Side-chain replacements in a nanobody against Lipoprotein

The target was Lipoprotein: MQRTTDMKKSLLMLILLTSCNAFADKIPNSIENLIAVFDTRTHSLESGVLSIKYSKQKLHIDAADAMFEGICTDLSMHKWKPETIKKIRLLNVSLDQGFEIDAGGAECKKTGKMTFDEARAYRQGFIKPIP

The starting nanobody, numbered sequentially along its chain, was: QVQLQESGGGLVQAGGSLRLSCAASERLPNIYAVGWFRQAPGREREFLAQIFRNGKLIYYAESVKDRTTISRDNAKNTVYLEMNNLNADDTGIYFCAASVFPFSFRADRYDYWGQGTQVTVSS

Computed backbone of the complex, before any changes:
């Protein structure tokens, strides 16, 4: 008489919620070259947020307007994926003053059917001071 | 005030090349961008190429990008435009322009202009 024993393997699935992967996204080379035109200290791209720290203590809104127009122009010329940049953050050297642009490549594409003045007004609507 | 002087224009045979110079009265690092434009008779001014003060950001008009090179020499305070495989449609007045402010391709966004140099392409 042969006895067969079934062994049931209990699988305990441990769901480990570790938040440890913060990789900087790759900035398009043409955007690296654009940033280097301005007097900046550091920059990064994380989760579609392009952050740029300027060397100057006070940023005027013209700097934000220029950077946003430059990014949109670069998209039209070099055609990186619009979703690569979703938001732009510009900060002074002390990190206590600047501008946030709640817009990126998708908004740039919408300007392609606009006149110059319409596109400028459209872009300016996304520029907000920090704080 | 920035002053710009173009040189290198003249008569060129079809299939030939041109090399234009734009000498600036101020140091190129103080000039935000230099652009080249051209104007054929009866037409609007056409953007060709633009080089920024870092020497790395360069834009070309799609219509000429395959045969055009823009470059700069900081020691001579000069920006160059080189264009190959010329044809009759390349005939016109070539202008350099400078901006001491950020960023645009549009002719009405450039603040300082040279007087222009005539390029005539014969067949």
């Amino acid at each position: 008489m042969q006895r067969t024993t079934d062994m049931k393997k209990s699988l305990l699935m441990l769901i480990l919620l570790t938040s440890c992967n913060a990789f900087a996204d790759k900035i398009p080379n043409s955007i690296e070259n654009l940033i280097a035109v301005f007097d900046t200290r550091t920059h990064s791209l994380e989760s579609g947020v392009l952050s740029i720290k300027y060397s100057k203590q006070k940023l005027h809104i013209d700097a934000a307007d220029a950077m946003f127009e430059g990014i949109c122009t670069d998209l039209s010329m070099h055609k990186w994926k619009p979703e690569t940049i979703k938001k732009i953050r510009l900060l002074n050297v002390s990190l206590d003053q600047g501008f946030e642009i709640d817009a990126g490549g998708a908004e740039c594409k919408k300007t392609g059917k606009m006149t110059f003045d319409e596109a400028r007004a459209y872009r300016q609507g996304f520029i907000k001071p920090i704080p | 005030q920035v002053q710009l002087q173009e040189s290198g224009g003249g008569l060129v045979q079809a299939g030939g090349s041109l090399r234009l110079s734009c000498a600036a009265s101020e140091r190129l690092p103080n000039i935000y961008a230099v652009g080249w434009f051209r104007q054929a008779p009866g037409r609007e001014r056409e953007f060709l190429a633009q080089i920024f003060r870092n020497g790395k950001l360069i834009y070309y008009a799609e219509s000429v990008k395959d045969r055009t090179t823009i470059s700069r020499d900081n020691a001579k305070n000069t920006v160059y435009l080189e264009m190959n495989n010329l044809n009759a449609d390349d005939t016109g007045i070539y202008f350099c322009a400078a901006s001491v402010f950020p960023f645009s391709f549009r002719a009405d966004r450039y603040d300082y202009w040279g007087q222009g140099t005539q390029v005539t392409v014969s067949s």

All structures and changes in binding described here were predicted, not measured.

The first variant put proline in place of Phe103, tyrosine in place of Arg106 and glutamate in place of Asp108, all in CDR3. Phe103 had rested on target Leu34, Glu69 and Gly70, and Arg106 on target Phe116; Asp108 had no lasting partner. With these in place, predicted binding was stronger, and the variant became the incumbent. The Pro103 backbone hydrogen-bonded to target Thr73, Tyr106 bonded to the backbone of target Met114, and Glu108 reached target Phe116. Any of these could have helped.

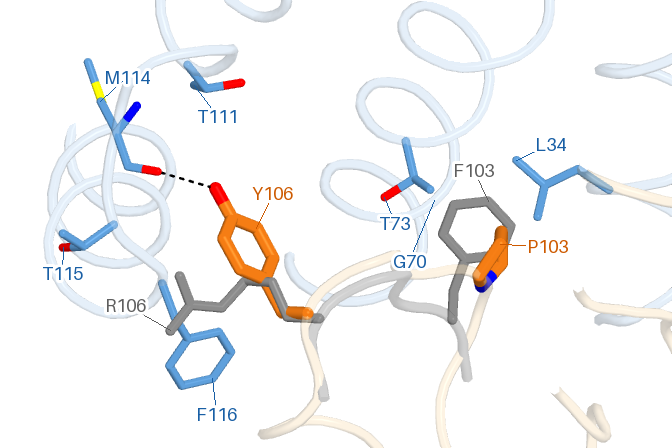
Proline at 103 and tyrosine at 106 (orange), with the old side chains (gray) overlaid on the new pose, near target Leu34, Thr73 and Phe116 (blue). These views use one predicted model apiece and draw its polar contacts as dashes; the discussion ignores those that don't recur across predictions.

Next came lysine in place of Asn54, a CDR2 residue that had grazed target Asn33 and Val37. Predicted binding went up, and the lysine was carried forward. It found no steady partner, but binder Phe101 settled onto target Leu34, Val37 and Phe38, so the benefit may have been indirect.

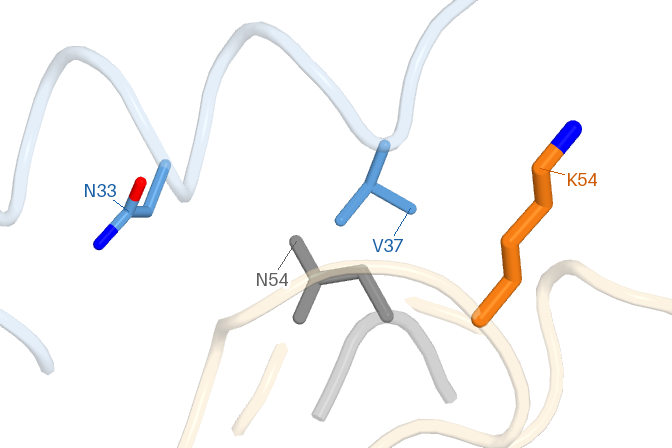
Lysine in place of Asn54, near target Asn33 and Val37.

Arginine was then restored in place of Tyr106, which lay against target Thr115 and Phe116 and bonded to the Met114 backbone. This was predicted to be neutral, and tyrosine stayed. Arginine kept the Met114 and Phe116 contacts, suggesting that either long, polar-tipped side chain could serve.

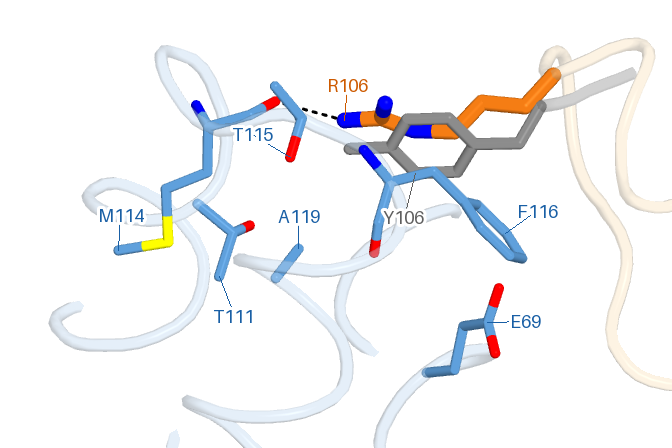
Arginine in place of Tyr106, near target Met114, Thr115 and Phe116.

Another variant had tryptophan in place of Phe52, glycine in place of Ser104 and phenylalanine in place of Tyr106. Phe52, in CDR2, had touched target Val37, Ser104 had brushed target Glu69 and Thr73, and Tyr106 had lain along target Met114 to Phe116. The nanobody was expected to bind far less tightly. No reliable pose emerged to show why.

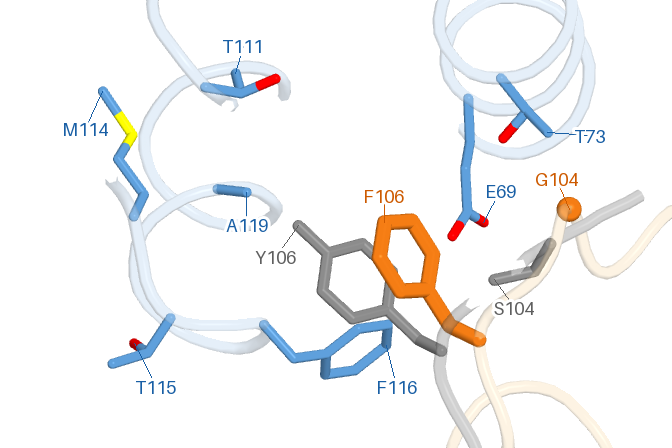
Phenylalanine at 106 and glycine at 104, with target Glu69, Thr73 and Phe116.

Glycine in place of Ser104 was also combined with methionine in place of Leu57 and lysine in place of Pro103. Leu57, in CDR2, had covered target Asn33 and Leu34, and Pro103 target Leu34 and Gly70. The combination greatly destabilized the modelled complex. The pose was uncertain, though a charge beside target Leu34 or a loop loosened by glycine could have been costly.

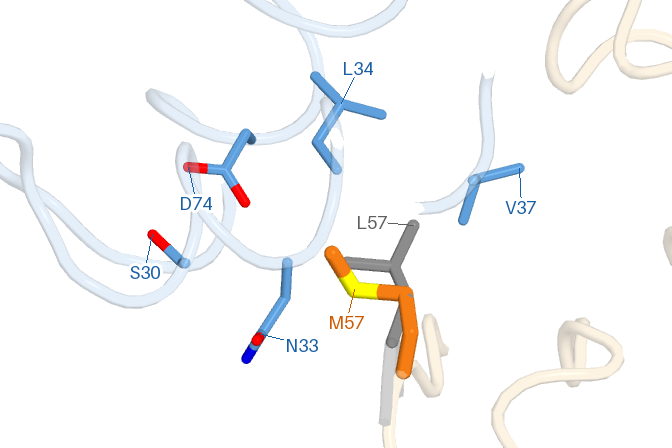
Methionine in place of Leu57, with target Asn33, Leu34 and Val37.

In CDR3, asparagine went in place of Phe101 and glycine in place of Pro102. Phe101 had contacted target Leu34, Val37, Phe38, Ala66 and Met67, and Pro102 target Ala66 and Glu69. Predicted binding was about the same as for the incumbent, which was retained. Both new residues only skimmed the target, while binder Ser104 gained a hydrogen bond to target Glu69. The contacts did not explain why so much packing was dispensable.

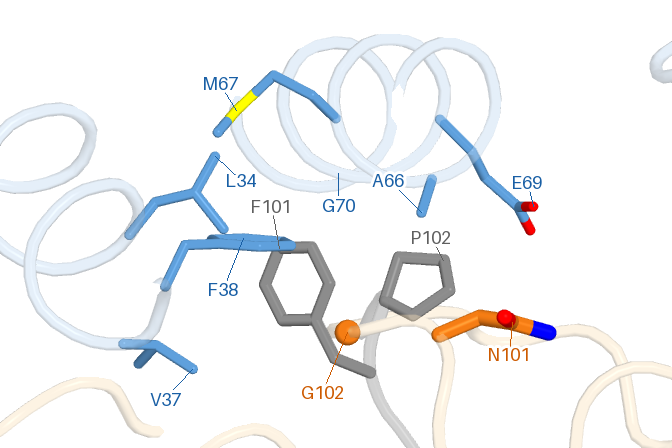
Asparagine at 101 and glycine at 102, near target Phe38, Ala66 and Glu69.

Leucine in place of Phe52, alanine in place of Pro102 and methionine in place of Tyr106 altered residues touching target Val37, Ala66 and Phe116, respectively. Predicted binding fell sharply. Those contacts survived, but the bond to target Met114 vanished and binder Phe101 left target Leu34, Val37 and Phe38. Several losses may have added up.

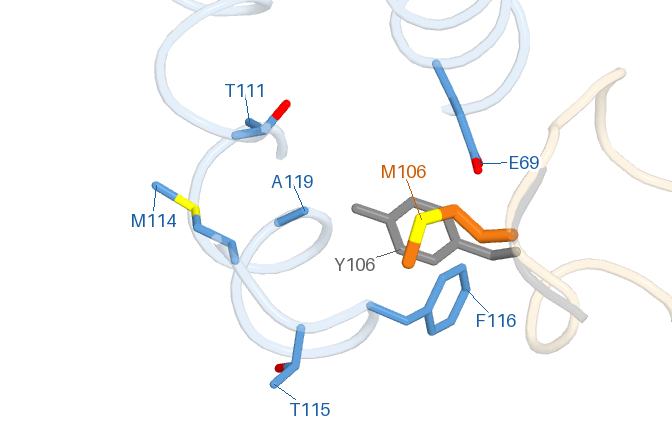
Methionine in place of Tyr106, near target Met114 and Phe116.

The next variant had methionine in place of Phe52, tyrosine in place of Phe101 and phenylalanine in place of Tyr106. The first two had shared target Val37, and the third had bonded to target Met114. The set was predicted to be detrimental. Tyr101 kept only target Ala66, Phe106 lacked the hydroxyl for hydrogen bonding, and binder Pro103 lost its bond to target Thr73. No single replacement could be blamed.

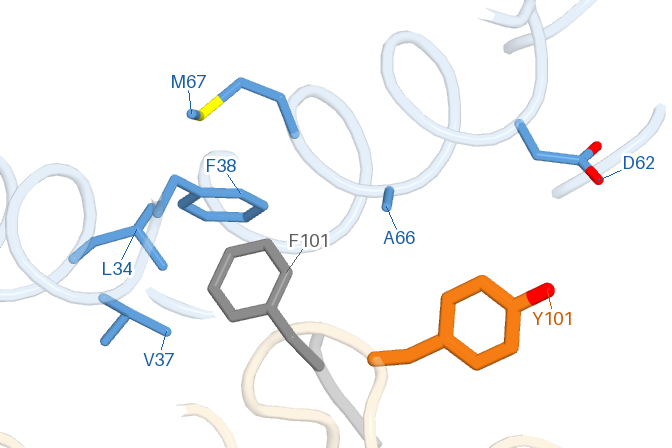
Tyrosine in place of Phe101, near target Val37, Phe38 and Ala66.

Phenylalanine was then put in place of both Tyr32, a CDR1 residue without steady contact, and Pro102, which sat on target Ala66 and Glu69. The nanobody was expected to bind far more tightly, and this became the incumbent. Phe32 packed against target Val37 and Phe38, and Phe102 against target Asp65 and Ala66. Binder Phe101 shifted to target Asp62 and Ala63, and binder Lys54 reached target Val37. Together the rings probably buried more surface, with Phe32 covering hydrophobic residues that Phe101 had left.

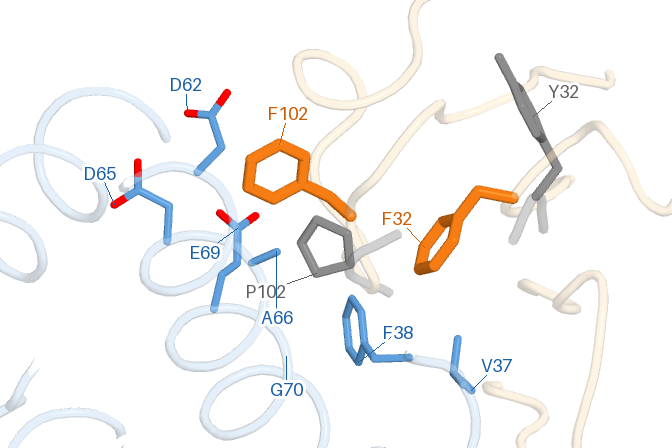
Phenylalanines at 32 and 102, near target Val37, Phe38, Asp65 and Ala66.

Tyrosine in place of Phe102 added a hydroxyl to the ring lying on target Asp65 and Ala66. It greatly destabilized the modelled complex. Tyr102 nevertheless hydrogen-bonded to target Asp65, while binder Phe101 lost target Asp62. The contacts gave no clear explanation; perhaps stripping water from the hydroxyl and carboxylate cost more than their bond returned.

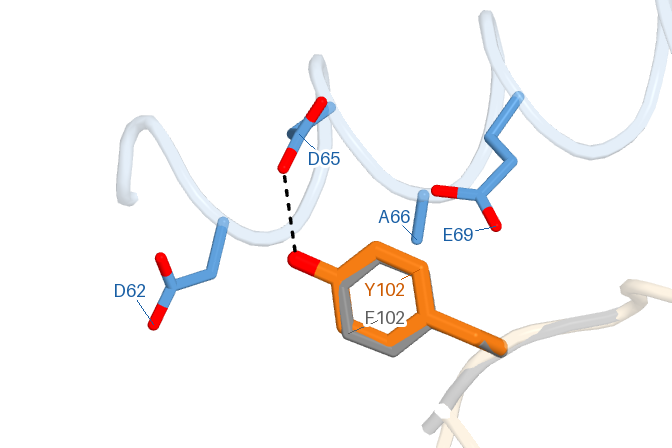
Tyrosine in place of Phe102, near target Asp65, Ala66 and Glu69.

Aspartate in place of Glu108 shortened a side chain that leaned on target Phe116. With it, predicted binding was much weaker than for the incumbent. Asp108 made no steady contact. Since the charge was unchanged, glutamate's extra methylene probably supplied the necessary reach.

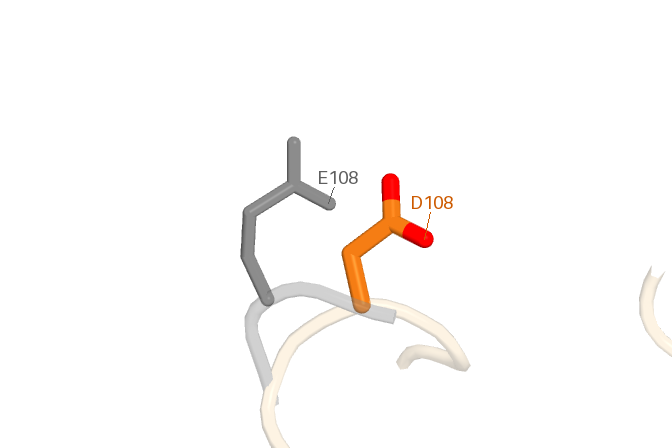
Aspartate in place of Glu108, with the old binder overlaid on the new pose and no target residue near enough to draw.

Alanine went in place of Pro103, which by then nestled against target Leu34, Phe38 and Gly70. Predicted binding went down. Ala103 held none of these, and binder Phe102 moved onto target Phe38, Glu69 and Gly70. Proline's ring likely both filled this spot and restrained the loop.

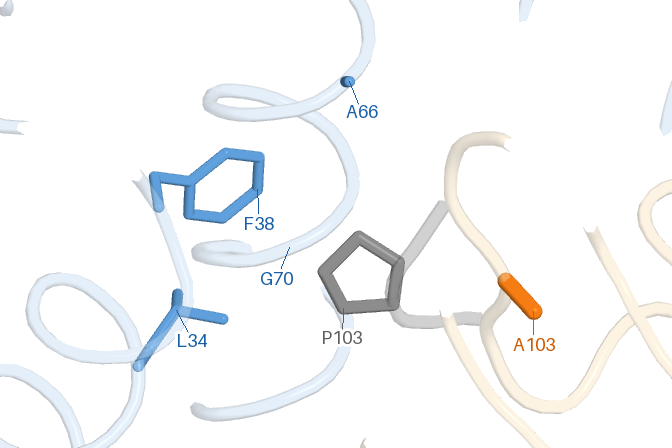
Alanine in place of Pro103, near target Leu34, Phe38 and Gly70.

Tyrosine in place of Glu108, the neighbor of target Phe116, was predicted to be strongly detrimental. The ring still touched Phe116, but binder Phe47, Phe101 and Phe102 lost target Met77, Ala63 and Asp65, respectively. Its bulk may have displaced the nanobody, and an acid may better suit the nearby target Arg120.

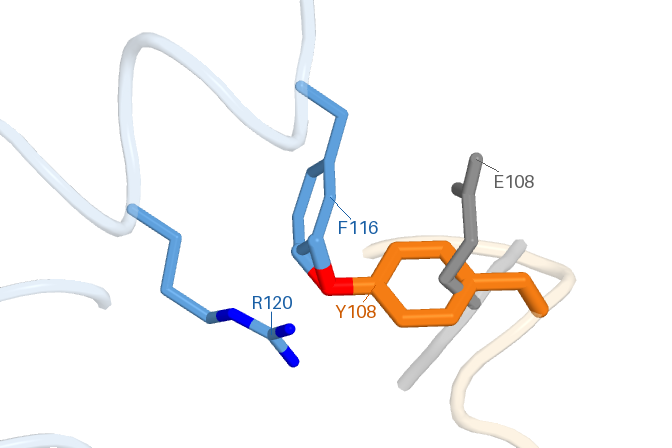
Tyrosine in place of Glu108, near target Phe116 and Arg120.

Glycine in place of Phe101 came with isoleucine in place of Phe105. The former ring had covered target Asp62, Ala63 and Ala66, the latter target Thr73 and Met77. The nanobody was expected to bind much less tightly. Gly101 merely grazed target Phe38, and Ile105 kept only target Met77. Lost packing was a plausible cause, although removing Phe101 had been tolerated in an earlier setting.

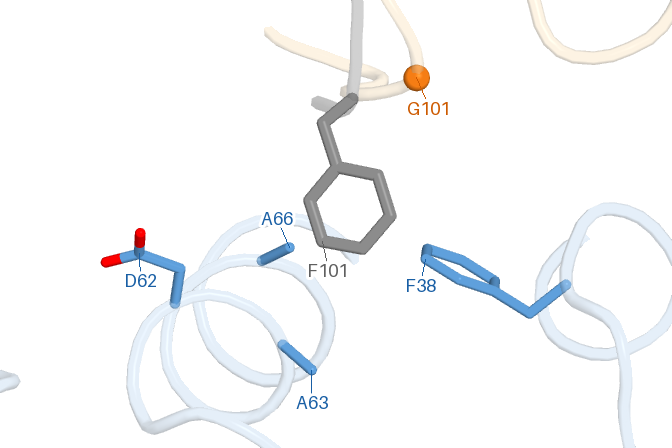
Glycine in place of Phe101, near target Phe38, Asp62, Ala63 and Ala66.

Asparagine in place of Lys54 and phenylalanine in place of Pro103 restored two starting residues. In the incumbent, Lys54 touched target Val37 and formed a salt bridge with target Asp39, while Pro103 met target Leu34, Phe38 and Gly70. The pair strongly destabilized the modelled complex. Asn54 bonded to the backbone of target Asn33, and Phe103 packed broadly, but these gains may not have offset losing the salt bridge and proline's rigidity.

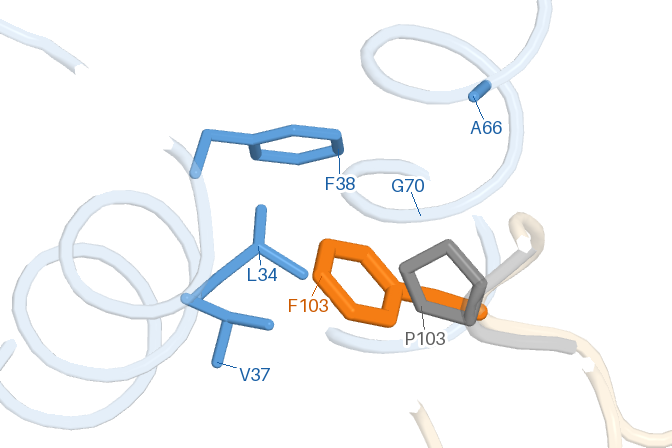
Phenylalanine in place of Pro103, near target Leu34, Val37, Phe38 and Gly70.

Then came tyrosine in place of Phe32, lysine in place of Tyr59 and tryptophan in place of Tyr106. Phe32 had covered target Val37 and Phe38, and Tyr106 by then only target Phe116. Tyr59, in CDR2, had lain across target Thr73, Met77 and His78 and hydrogen-bonded to target Asp74. Predicted binding was far weaker than for the incumbent. Lys59 formed a salt bridge with that aspartate but packed less, Tyr32 lost target Val37, and Trp106 added target Thr115. The lost packing probably outweighed the gains.

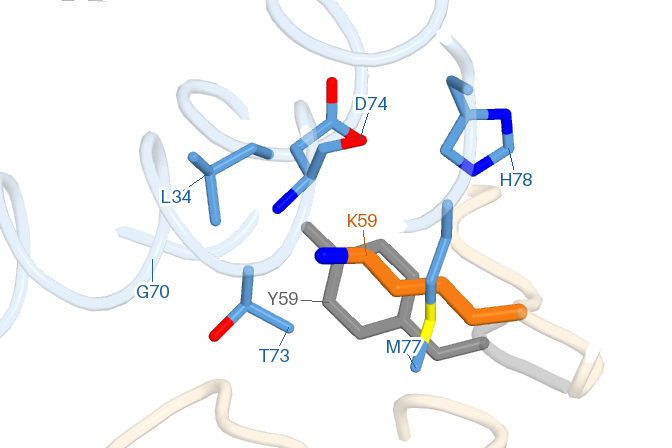
Lysine in place of Tyr59, near target Thr73, Asp74, Met77 and His78.

With isoleucine in place of Tyr106, which rested on target Phe116, predicted binding dropped steeply. Ile106 still touched Phe116, but binder Ser104 lost its packing against target Glu69. A short, branched side chain may have fitted poorly where tyrosine and arginine had both served.

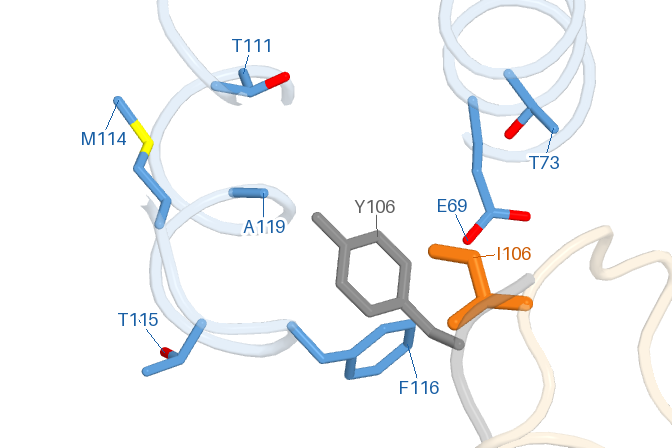
Isoleucine in place of Tyr106, near target Glu69, Met114 and Phe116.

Another variant combined threonine in place of Tyr59, glutamine in place of Pro103 and tyrosine in place of Ser104. Tyr59 and Ser104 had hydrogen-bonded to target Asp74 and Glu69, respectively, and Pro103 had sat against target Leu34, Phe38 and Gly70. The set was predicted to be highly detrimental. The nanobody could not be placed with confidence, leaving the cause unresolved.

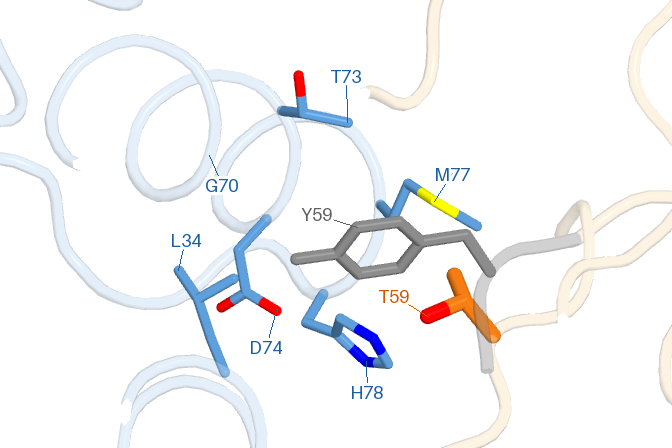
Threonine in place of Tyr59, with target Thr73, Asp74, Met77 and His78.

The best design carried Phe32, Lys54, Phe102, Pro103, Tyr106 and Glu108, and was predicted to bind far better than the starting nanobody: QVQLQESGGGLVQAGGSLRLSCAASERLPNIFAVGWFRQAPGREREFLAQIFRKGKLIYYAESVKDRTTISRDNAKNTVYLEMNNLNADDTGIYFCAASVFFPSFYAERYDYWGQGTQVTVSS

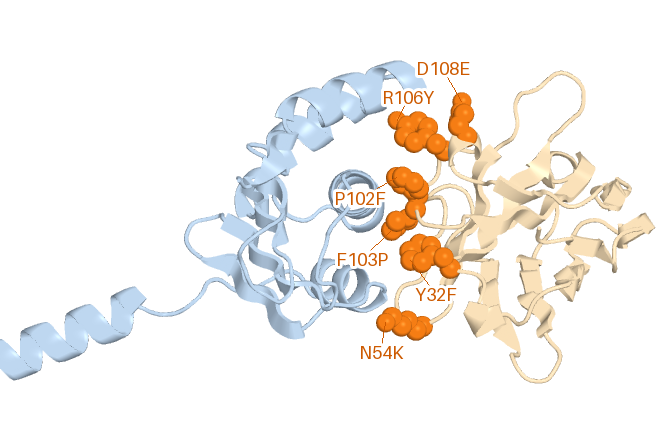
The final complex, with the target pale blue, the binder pale orange and the side chains changed from the start as orange spheres.

Overall, the predictions favored aromatic and nonpolar cover for the target's helical surface. Binder Phe32, Phe52 and Leu57 gathered around target Val37, binder Phe101 and Phe102 around target Ala66, and binder Phe47, Tyr59 and Phe105 around target Met77. Polar links ran from binder Lys54, Tyr59 and Ser104 to target Asp39, Asp74 and Glu69, respectively, with binder Arg109 also pairing with Glu69.

Single replacements gave the clearest predicted preferences in the binder: lysine over asparagine at 54, phenylalanine over tyrosine at 102, proline over alanine at 103, a long, polar-tipped residue at 106, and glutamate over aspartate or tyrosine at 108. The predictions disfavored isoleucine at 106 and, less certainly because they were altered only in combinations, changes to Phe52, Leu57, Tyr59, Ser104 or Phe105. An added hydrogen bond or salt bridge was no assurance of better predicted binding.